# A nanobody against a Roseovarius DUF3775 domain-containing protein

Target sequence: MLEISNAKIAQVVLMVREGRRAAPELRGLFERMTEEEVLSLVVVMWIGRGSFQTDEIPEAVEEALGRDAPLIDYLMGTPHLSDHLENGADALGVRLTEDEDDLIRGG

Starting nanobody, numbered sequentially along the chain: QVQLVESGGGLVQAGGSLRLSCAASGFTVEDFDMYWYRQAPGKEREWVAAISWYRGIIEYADSVKGRFTISRDNAKNTVYLQMNSLKPEDTAVYYCYVEGRRSYWGQGTQVTVSA

This is the structural model for those sequences.
């Protein structure tokens, strides 16, 4: 399962959109995250990019764990990072909302 | 205050070349990811190329790889798109784009590639 809050994803999106002037703060944010949180960001980005579907999270996690290069540098150099993160978070949130609707109607 | 002005579009025969320019003001192109998009009539706007502030990393859409080259001149605060081996399907309005606190688009420049 992914180990990152929507609030942290939103914070990353805002910092990415500040460009180079926020680079020290963005790197600091990533460095304060756990390894699981940084890995989760990569997976959310890949889902938003269309590289993996929401039902392929275990496959995406395995792919991210197999990378040799530092994930923080990979994230910082990813074009469209903010859009991919937003789209990935939206895809994950929509599925959770539908599960809650089913529970409400289970009466 | 933020402004993007594209130029260099025109009519060209298939197989020809064009160089588009995006002159930026109100911000420094070196500090942001800069993008080219295009939109053909009746189609959705699609991404073409990007150049990142982070180490100058460059990416292209598969449809233009090997034919188009994005670059920037930080002294002139300008981003370029060199388009070679042009095809009729490259016909579109080409837009420069920057994502900051707000999204900023240029007005676009028309590229028409005749058969």
């Amino acid at each position: 399962m992914l180990e990152i809050s929507n609030a942290k994803i939103a914070q990353v999106v805002l910092m990415v959109r500040e460009g180079r002037r926020a680079a020290p703060e963005l790197r600091g944010l990533f460095e304060r995250m756990t390894e699981e949180e940084v890995l989760s960001l990569v997976v959310v980005m890949w889902i938003g990019r269309g590289s993996f579907q929401t039902d392929e999270i275990p496959e995406a996690v395995e792919e991210a764990l197999g990378r040799d290069a530092p994930l923080i540098d990979y994230l910082m150099g990813t074009p469209h990072l903010s859009d991919h993160l937003e789209n990935g978070a939206d895809a994950l949130g929509v599925r959770l909302t539908e599960d809650e609707d089913d529970l409400i109607r289970g009466g | 205050q933020v402004q993007l002005v594209e130029s260099g579009g025109g009519l060209v025969q298939a197989g020809g070349s064009l160089r588009l320019s995006c002159a930026a003001s109100g911000f420094t192109v070196e500090d942001f990811d800069m993008y080219w998009y295009r939109q053909a009539p009746g189609k959705e706007r699609e991404w073409v190329a990007a150049i990142s502030w982070y180490r100058g990393i460059i990416e292209y859409a598969d449809s233009v790889k090997g034919r188009f080259t994005i670059s920037r001149d930080n002294a002139k605060n300008t981003v370029y798109l060199q388009m070679n081996s042009l095809k009729p399907e490259d016909t579109a309005v080409y837009y420069c784009y920057v994502e900051g606190r707000r999204s900023y688009w240029g007005q676009g420049t028309q590229v028409t590639v005749s058969a």

All structures and binding outcomes here are computed predictions, and none comes from an experiment.

## The CDR loops and the target's Glu18 and His80

Trial 1 changes the binder's Arg55 to Val in CDR2 and Arg101 to His in CDR3. Arg55 grazes the target's Asp73, while Arg101 packs and forms a salt bridge with its Glu18, near the like-charged Arg21. Predicted association is disfavored relative to the starting design, which remains the working design. No reliable pose emerges, though removing positive charge near acidic target residues may contribute.

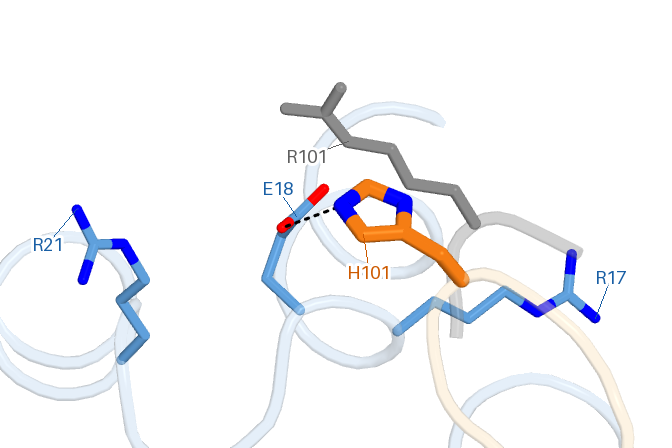
Arg101 to His near the target's Arg17, Glu18 and Arg21, with the old side chain gray, the new one orange and target residues blue. The close-ups each come from a single predicted structure, whose polar contacts are dashed; the text goes by what most predictions agree on, which may be fewer bonds.

Trial 2 makes Phe32 to Gly and Tyr35 to His in CDR1. Phe32 rests on the target's Glu18 and Gly19, and Tyr35 lies against its His80, hydrogen bonding to that residue's backbone. Per the model, the pair probably impairs recognition. The variant cannot be placed confidently. Glycine leaves nothing to pack with, and histidine may be too short for the hydrogen bond.

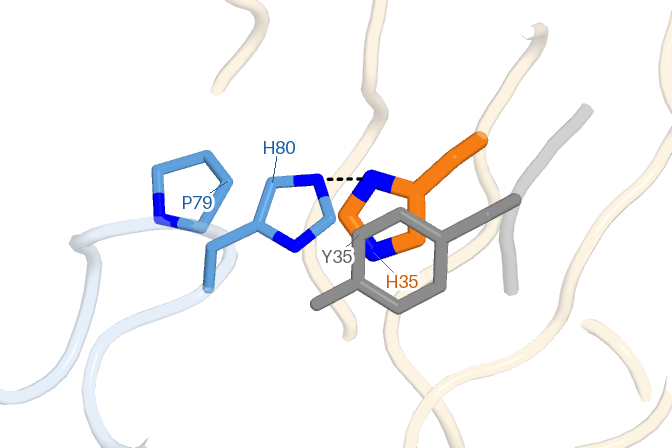
Tyr35 to His beside the target's Pro79 and His80.

Trial 3 pairs Phe32 to Thr, replacing the ring on the target's Glu18 and Gly19, with Ala50 to Asn, a CDR2 position skimming its Pro79. Predicted binding moves downward. The pose is uncertain, but polar side chains may suit these packing sites poorly.

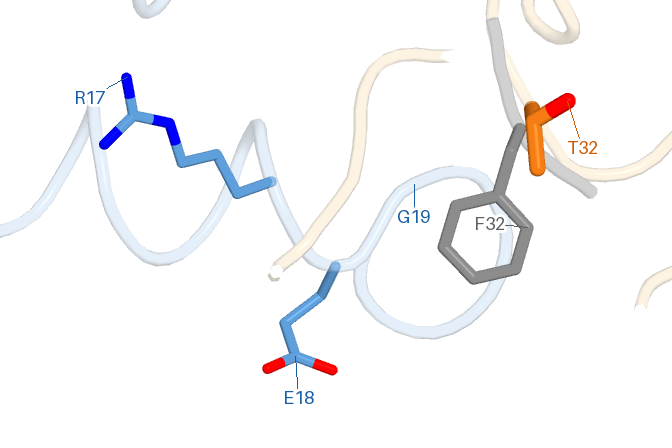
Phe32 to Thr near the target's Arg17, Glu18 and Gly19.

Trial 4 combines Asp31 to Ala with Tyr35 to Arg. Asp31 holds the target's Arg20 through packing, a salt bridge and a backbone-to-backbone hydrogen bond, while Tyr35 meets its His80. Modelled association is weaker than for the working design. Without a dependable pose, the lost charge and the lost ring both remain possible causes.

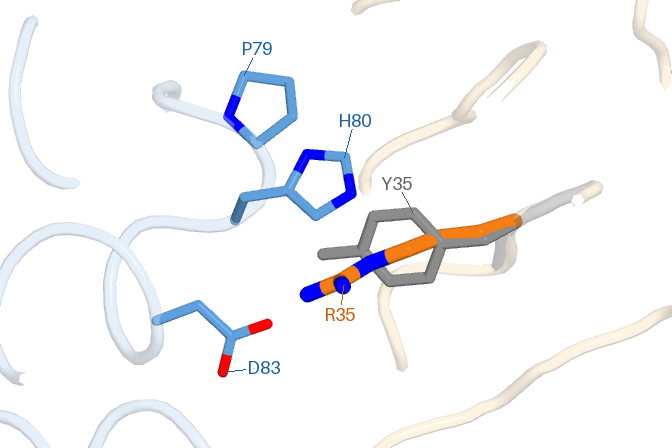
Tyr35 to Arg, laid onto the earlier pose, near the target's Pro79, His80 and Asp83.

Trial 5 makes Phe32 to Tyr, over the target's Glu18 and Gly19, and Tyr54 to Trp. In CDR2, Tyr54 hydrogen bonds to the target's Arg27 and Asp73 and packs against Met76 and Gly77. The model suggests that recognition suffers. No placement is trustworthy, and keeping both positions aromatic is apparently not enough.

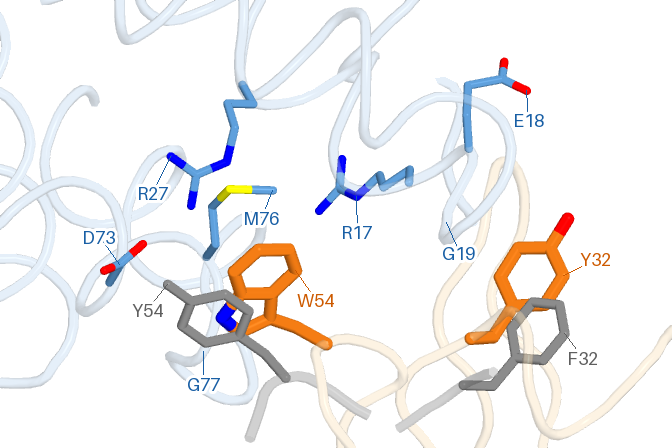
Phe32 to Tyr and Tyr54 to Trp, with the target's Glu18, Gly19, Arg27, Asp73 and Met76.

## CDR2 and CDR3 around the target's Pro79 and Arg17

Trial 6 introduces Ser52 to Met and Gly100 to Met. Ser52 has no consistent partner, and Gly100 only brushes the target's Arg17. Predicted binding moves sharply upward, and this variant becomes the working design. Met52 now packs on the target's Pro79, whereas Met100 remains marginal and the binder's Arg101 stops packing on Glu18. A flexible, nonpolar chain reaching the proline ring is the likelier source of the gain, although neither substitution is tested alone.

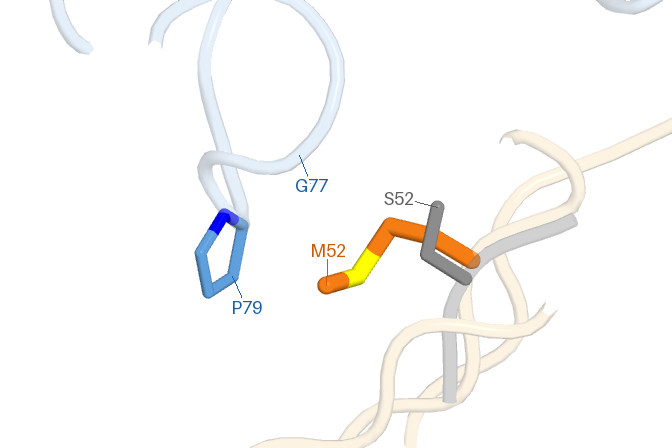
Ser52 to Met beside the target's Gly77 and Pro79.

Trial 7 makes Glu99 to Arg and Arg101 to Val. Glu99 packs and forms a salt bridge with the target's Arg17 but sits near its acidic Asp83, and Arg101 pairs with its Glu18. Predicted association is strongly favored over the working design, so both substitutions are carried forward. Arg99 forms a salt bridge with Asp83 and still packs on Arg17 despite their like charges, while Val101 only skims Arg17 and Glu18. Turning repulsion at Asp83 into attraction plausibly outweighs the lost salt bridges, though Val101 may share the credit.

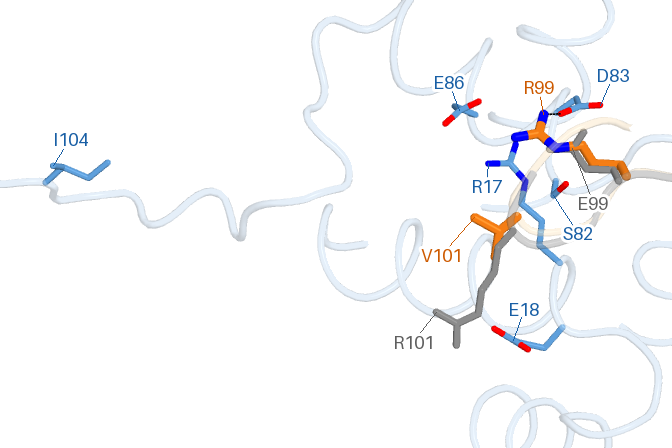
Glu99 to Arg and Val in place of Arg101, near the target's Arg17, Glu18 and Asp83.

Trial 8 changes Arg99 to Asn and Met100 to Leu. Arg99 spans the target's Arg17 and Asp83, and Met100 lightly touches Arg17. Per the model, this probably impairs recognition severely. The binder shifts, leaving Asn99 grazing the target's Tyr74 and Leu100 without a stable partner. Short, neutral asparagine cannot make the salt bridge that may anchor CDR3.

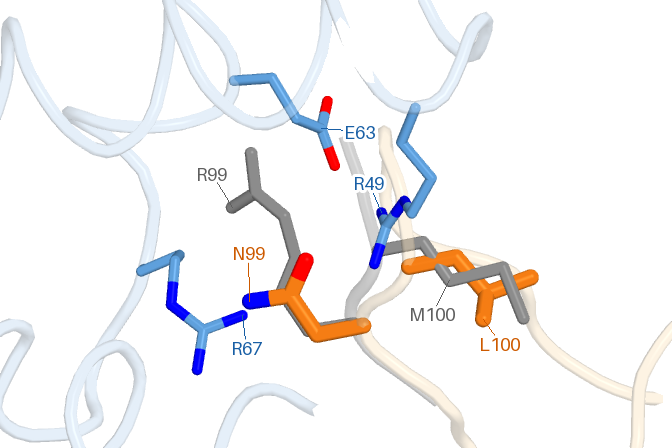
Arg99 to Asn and Met100 to Leu, with the old binder laid onto the new pose, near the target's Arg49, Glu63 and Arg67.

## CDR1 and CDR2 along the target's Asp73 to His80

Trial 9 makes Tyr54 to Leu and Arg55 to His. Tyr54 packs on the target's Met76 and hydrogen bonds to its Asp73, with which Arg55 now forms a salt bridge. Computed binding falls steeply. Leu54 keeps the Met76 packing, but His55 finds no lasting contact. Leaving Asp73 without its polar partners is a likely cause.

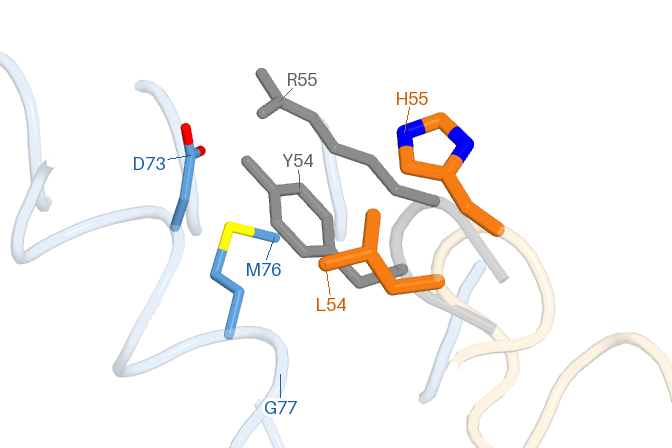
Tyr54 to Leu and Arg55 to His beside the target's Asp73, Met76 and Gly77.

Trial 10 combines Asp31 to Ser, at the salt bridge to the target's Arg20, with Tyr35 to Thr, where the ring covers its Pro79 and His80. Predicted association is disfavored relative to the working design. Ser31 retains only the backbone hydrogen bond, and Thr35 only packing on His80. Contacts rearrange elsewhere, with the binder's Trp47 taking over from Tyr37 in hydrogen bonding to His80. These adjustments apparently fail to make up for the shorter side chains.

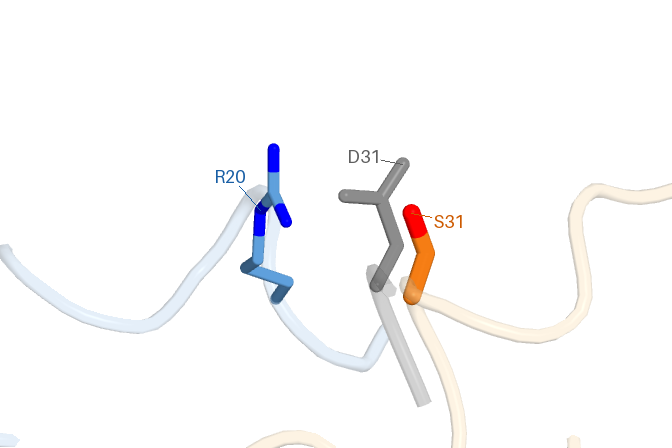
Asp31 to Ser beside the target's Arg20.

Trial 11 makes Tyr35 to Leu and Tyr54 to Met, replacing the rings on the target's His80 and Met76. The model points to greatly impaired recognition. There is no credible pose to inspect, but neither replacement can supply a tyrosine's hydroxyl.

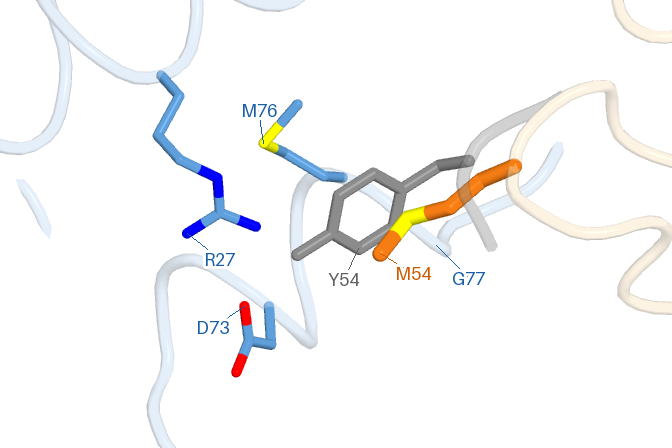
Tyr54 to Met near the target's Arg27, Asp73, Met76 and Gly77.

Trial 12 pairs Trp53 to Phe with Arg99 to Asn. Trp53 lies across the target's Gly19, Arg20, Ala23 and Met76, and Arg99 pairs with its Asp83. Modelled binding moves far downward. The binder relocates, putting Phe53 against the target's Trp46, Glu63 and Arg67, and Asn99 against Tyr74. Asn99 also accompanies the shift in trial 8, so the smaller ring need not be responsible.

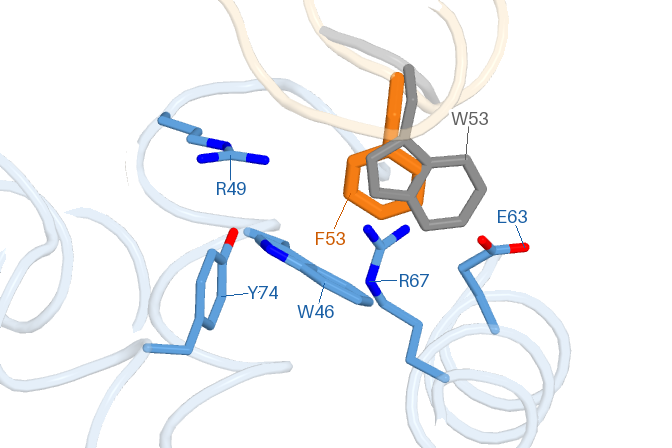
Trp53 to Phe, with the old binder laid onto the new pose, near the target's Trp46, Glu63 and Arg67.

## The loops facing the target's Arg20, Met76 and Asp83

Trial 13 makes Asp31 to Trp, at the contact with the target's Arg20, and Tyr97 to Asn, a CDR3 position brushing its Asp83. Predicted association is on par with the working design, which is retained. Trp31 keeps the backbone hydrogen bond and packing on Arg20, although the binder's Glu30 stops packing there, and Asn97 has no regular contact. The salt bridge at position 31 seems dispensable, at least when packing remains.

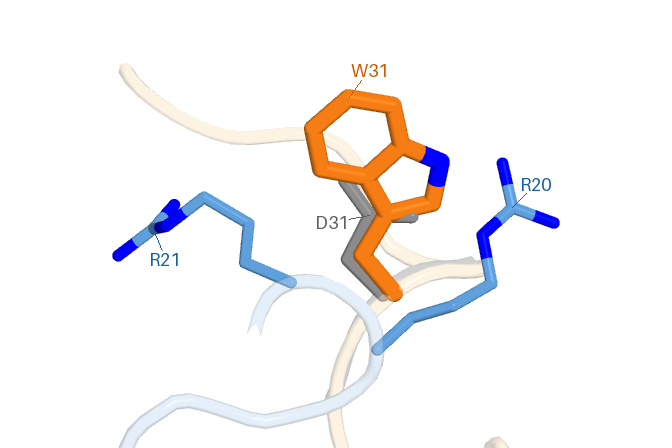
Asp31 to Trp beside the target's Arg20 and Arg21.

Trial 14 changes Tyr54 to Asn and Tyr97 to Ala. Tyr54 engages the target's Asp73 and Met76, while Tyr97 hardly reaches its Asp83. Per the model, recognition probably deteriorates greatly. The pose shifts, with Asn54 hydrogen bonding to the backbone of the target's Met76 and Ala97 grazing its Leu103. The binder's Tyr35 and Tyr37 lose their hydrogen bonds to His80. Since trial 13 tolerates losing Tyr97, position 54 is the stronger suspect.

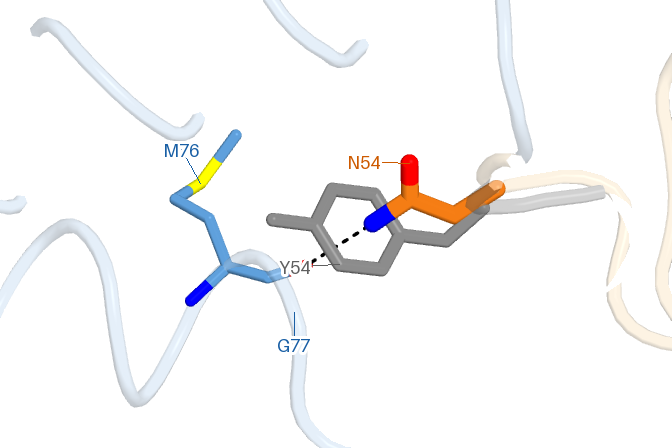
Tyr54 to Asn, with the old binder laid onto the new pose, near the target's Met76 and Gly77.

Trial 15 makes Glu30 to Asp and Met100 to Gln. Glu30 packs and forms a salt bridge with the target's Arg20, and Met100 skims its Arg17. Predicted binding moves neither up nor down, and the working design stands. Asp30 makes a backbone hydrogen bond to Arg20 instead, the binder's Arg72 comes near that like charge, and Gln100 stays peripheral. Both positions appear to allow some variation.

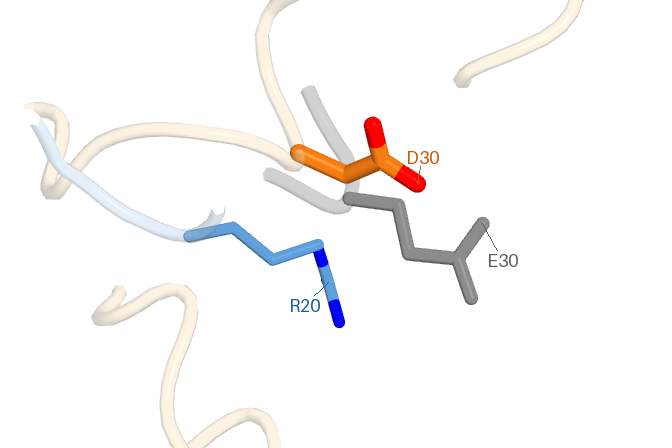
Glu30 to Asp beside the target's Arg20.

Trial 16 combines Asp31 to Tyr with Arg99 to Tyr, at the salt bridges to the target's Arg20 and Asp83 respectively. Predicted association is strongly disfavored. The model settles on no reliable pose. Because position 31 accepts tryptophan, losing the charge at 99 is the more plausible cause.

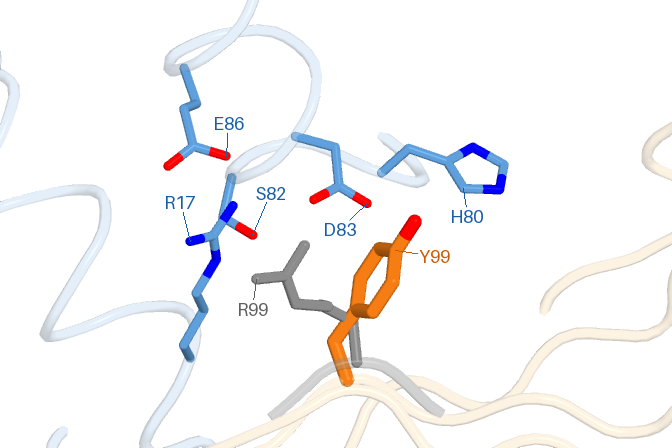
Arg99 to Tyr, laid onto the earlier pose, near the target's Arg17, His80 and Asp83.

Trial 17 makes Tyr35 to Leu and Tyr54 to Leu. The tyrosines hydrogen bond to the target's His80 backbone and Asp73 respectively, besides packing. The model indicates heavily impaired recognition. The leucines still pack on His80 and Met76, but those hydrogen bonds vanish. The binder's Tyr97 gains packing on His80, while Trp47 loses it and Trp53 leaves Met76. Nonpolar bulk alone seems insufficient.

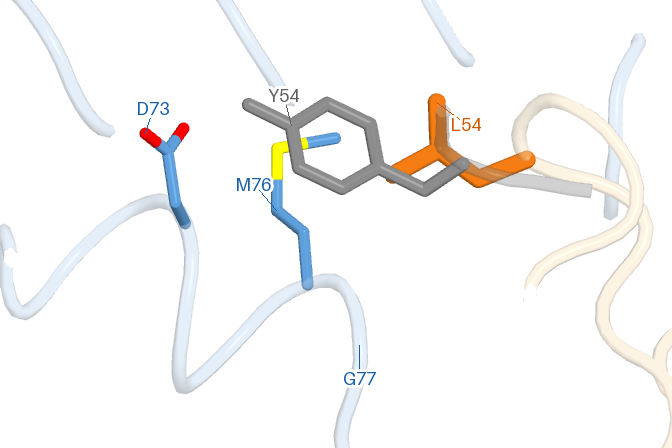
Tyr54 to Leu beside the target's Asp73, Met76 and Gly77.

## What the target wants from a binder

The best design comes from trial 7 and carries Ser52 to Met, Glu99 to Arg, Gly100 to Met and Arg101 to Val. It has a confidently modelled interface and is predicted to bind far better than the start.

Final sequence: QVQLVESGGGLVQAGGSLRLSCAASGFTVEDFDMYWYRQAPGKEREWVAAIMWYRGIIEYADSVKGRFTISRDNAKNTVYLQMNSLKPEDTAVYYCYVRMVRSYWGQGTQVTVSA

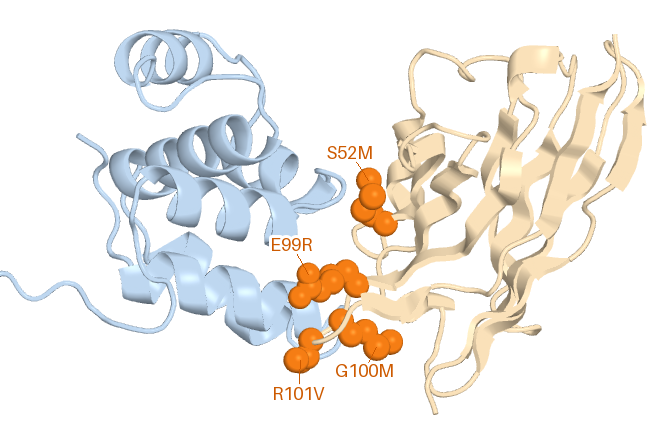
The final complex, with the target pale blue, the binder pale orange and side chains that differ from the start as orange spheres.

The predictions favor a binder that covers the target's Pro79 and His80, using nonpolar Met52 and the aromatic Tyr35, Tyr37 and Trp47. They favor positive charge toward the target's acidic residues, with Arg99 facing Asp83 and Arg55 facing Asp73. Tyr54 offers both a hydroxyl for Asp73 and a ring for Met76, while Phe32 and Trp53 pack along the target's Glu18 to Arg20 stretch.

Binder positions 30, 31, 97 and 100 look more adaptable, although the backbone bond and packing from position 31 to the target's Arg20 seem worth preserving. The predictions discourage replacing Phe32, Tyr35 or Tyr54, or removing the positive charge at 55 or 99. Every substitution is tested with a partner, so these single-position preferences remain inferences.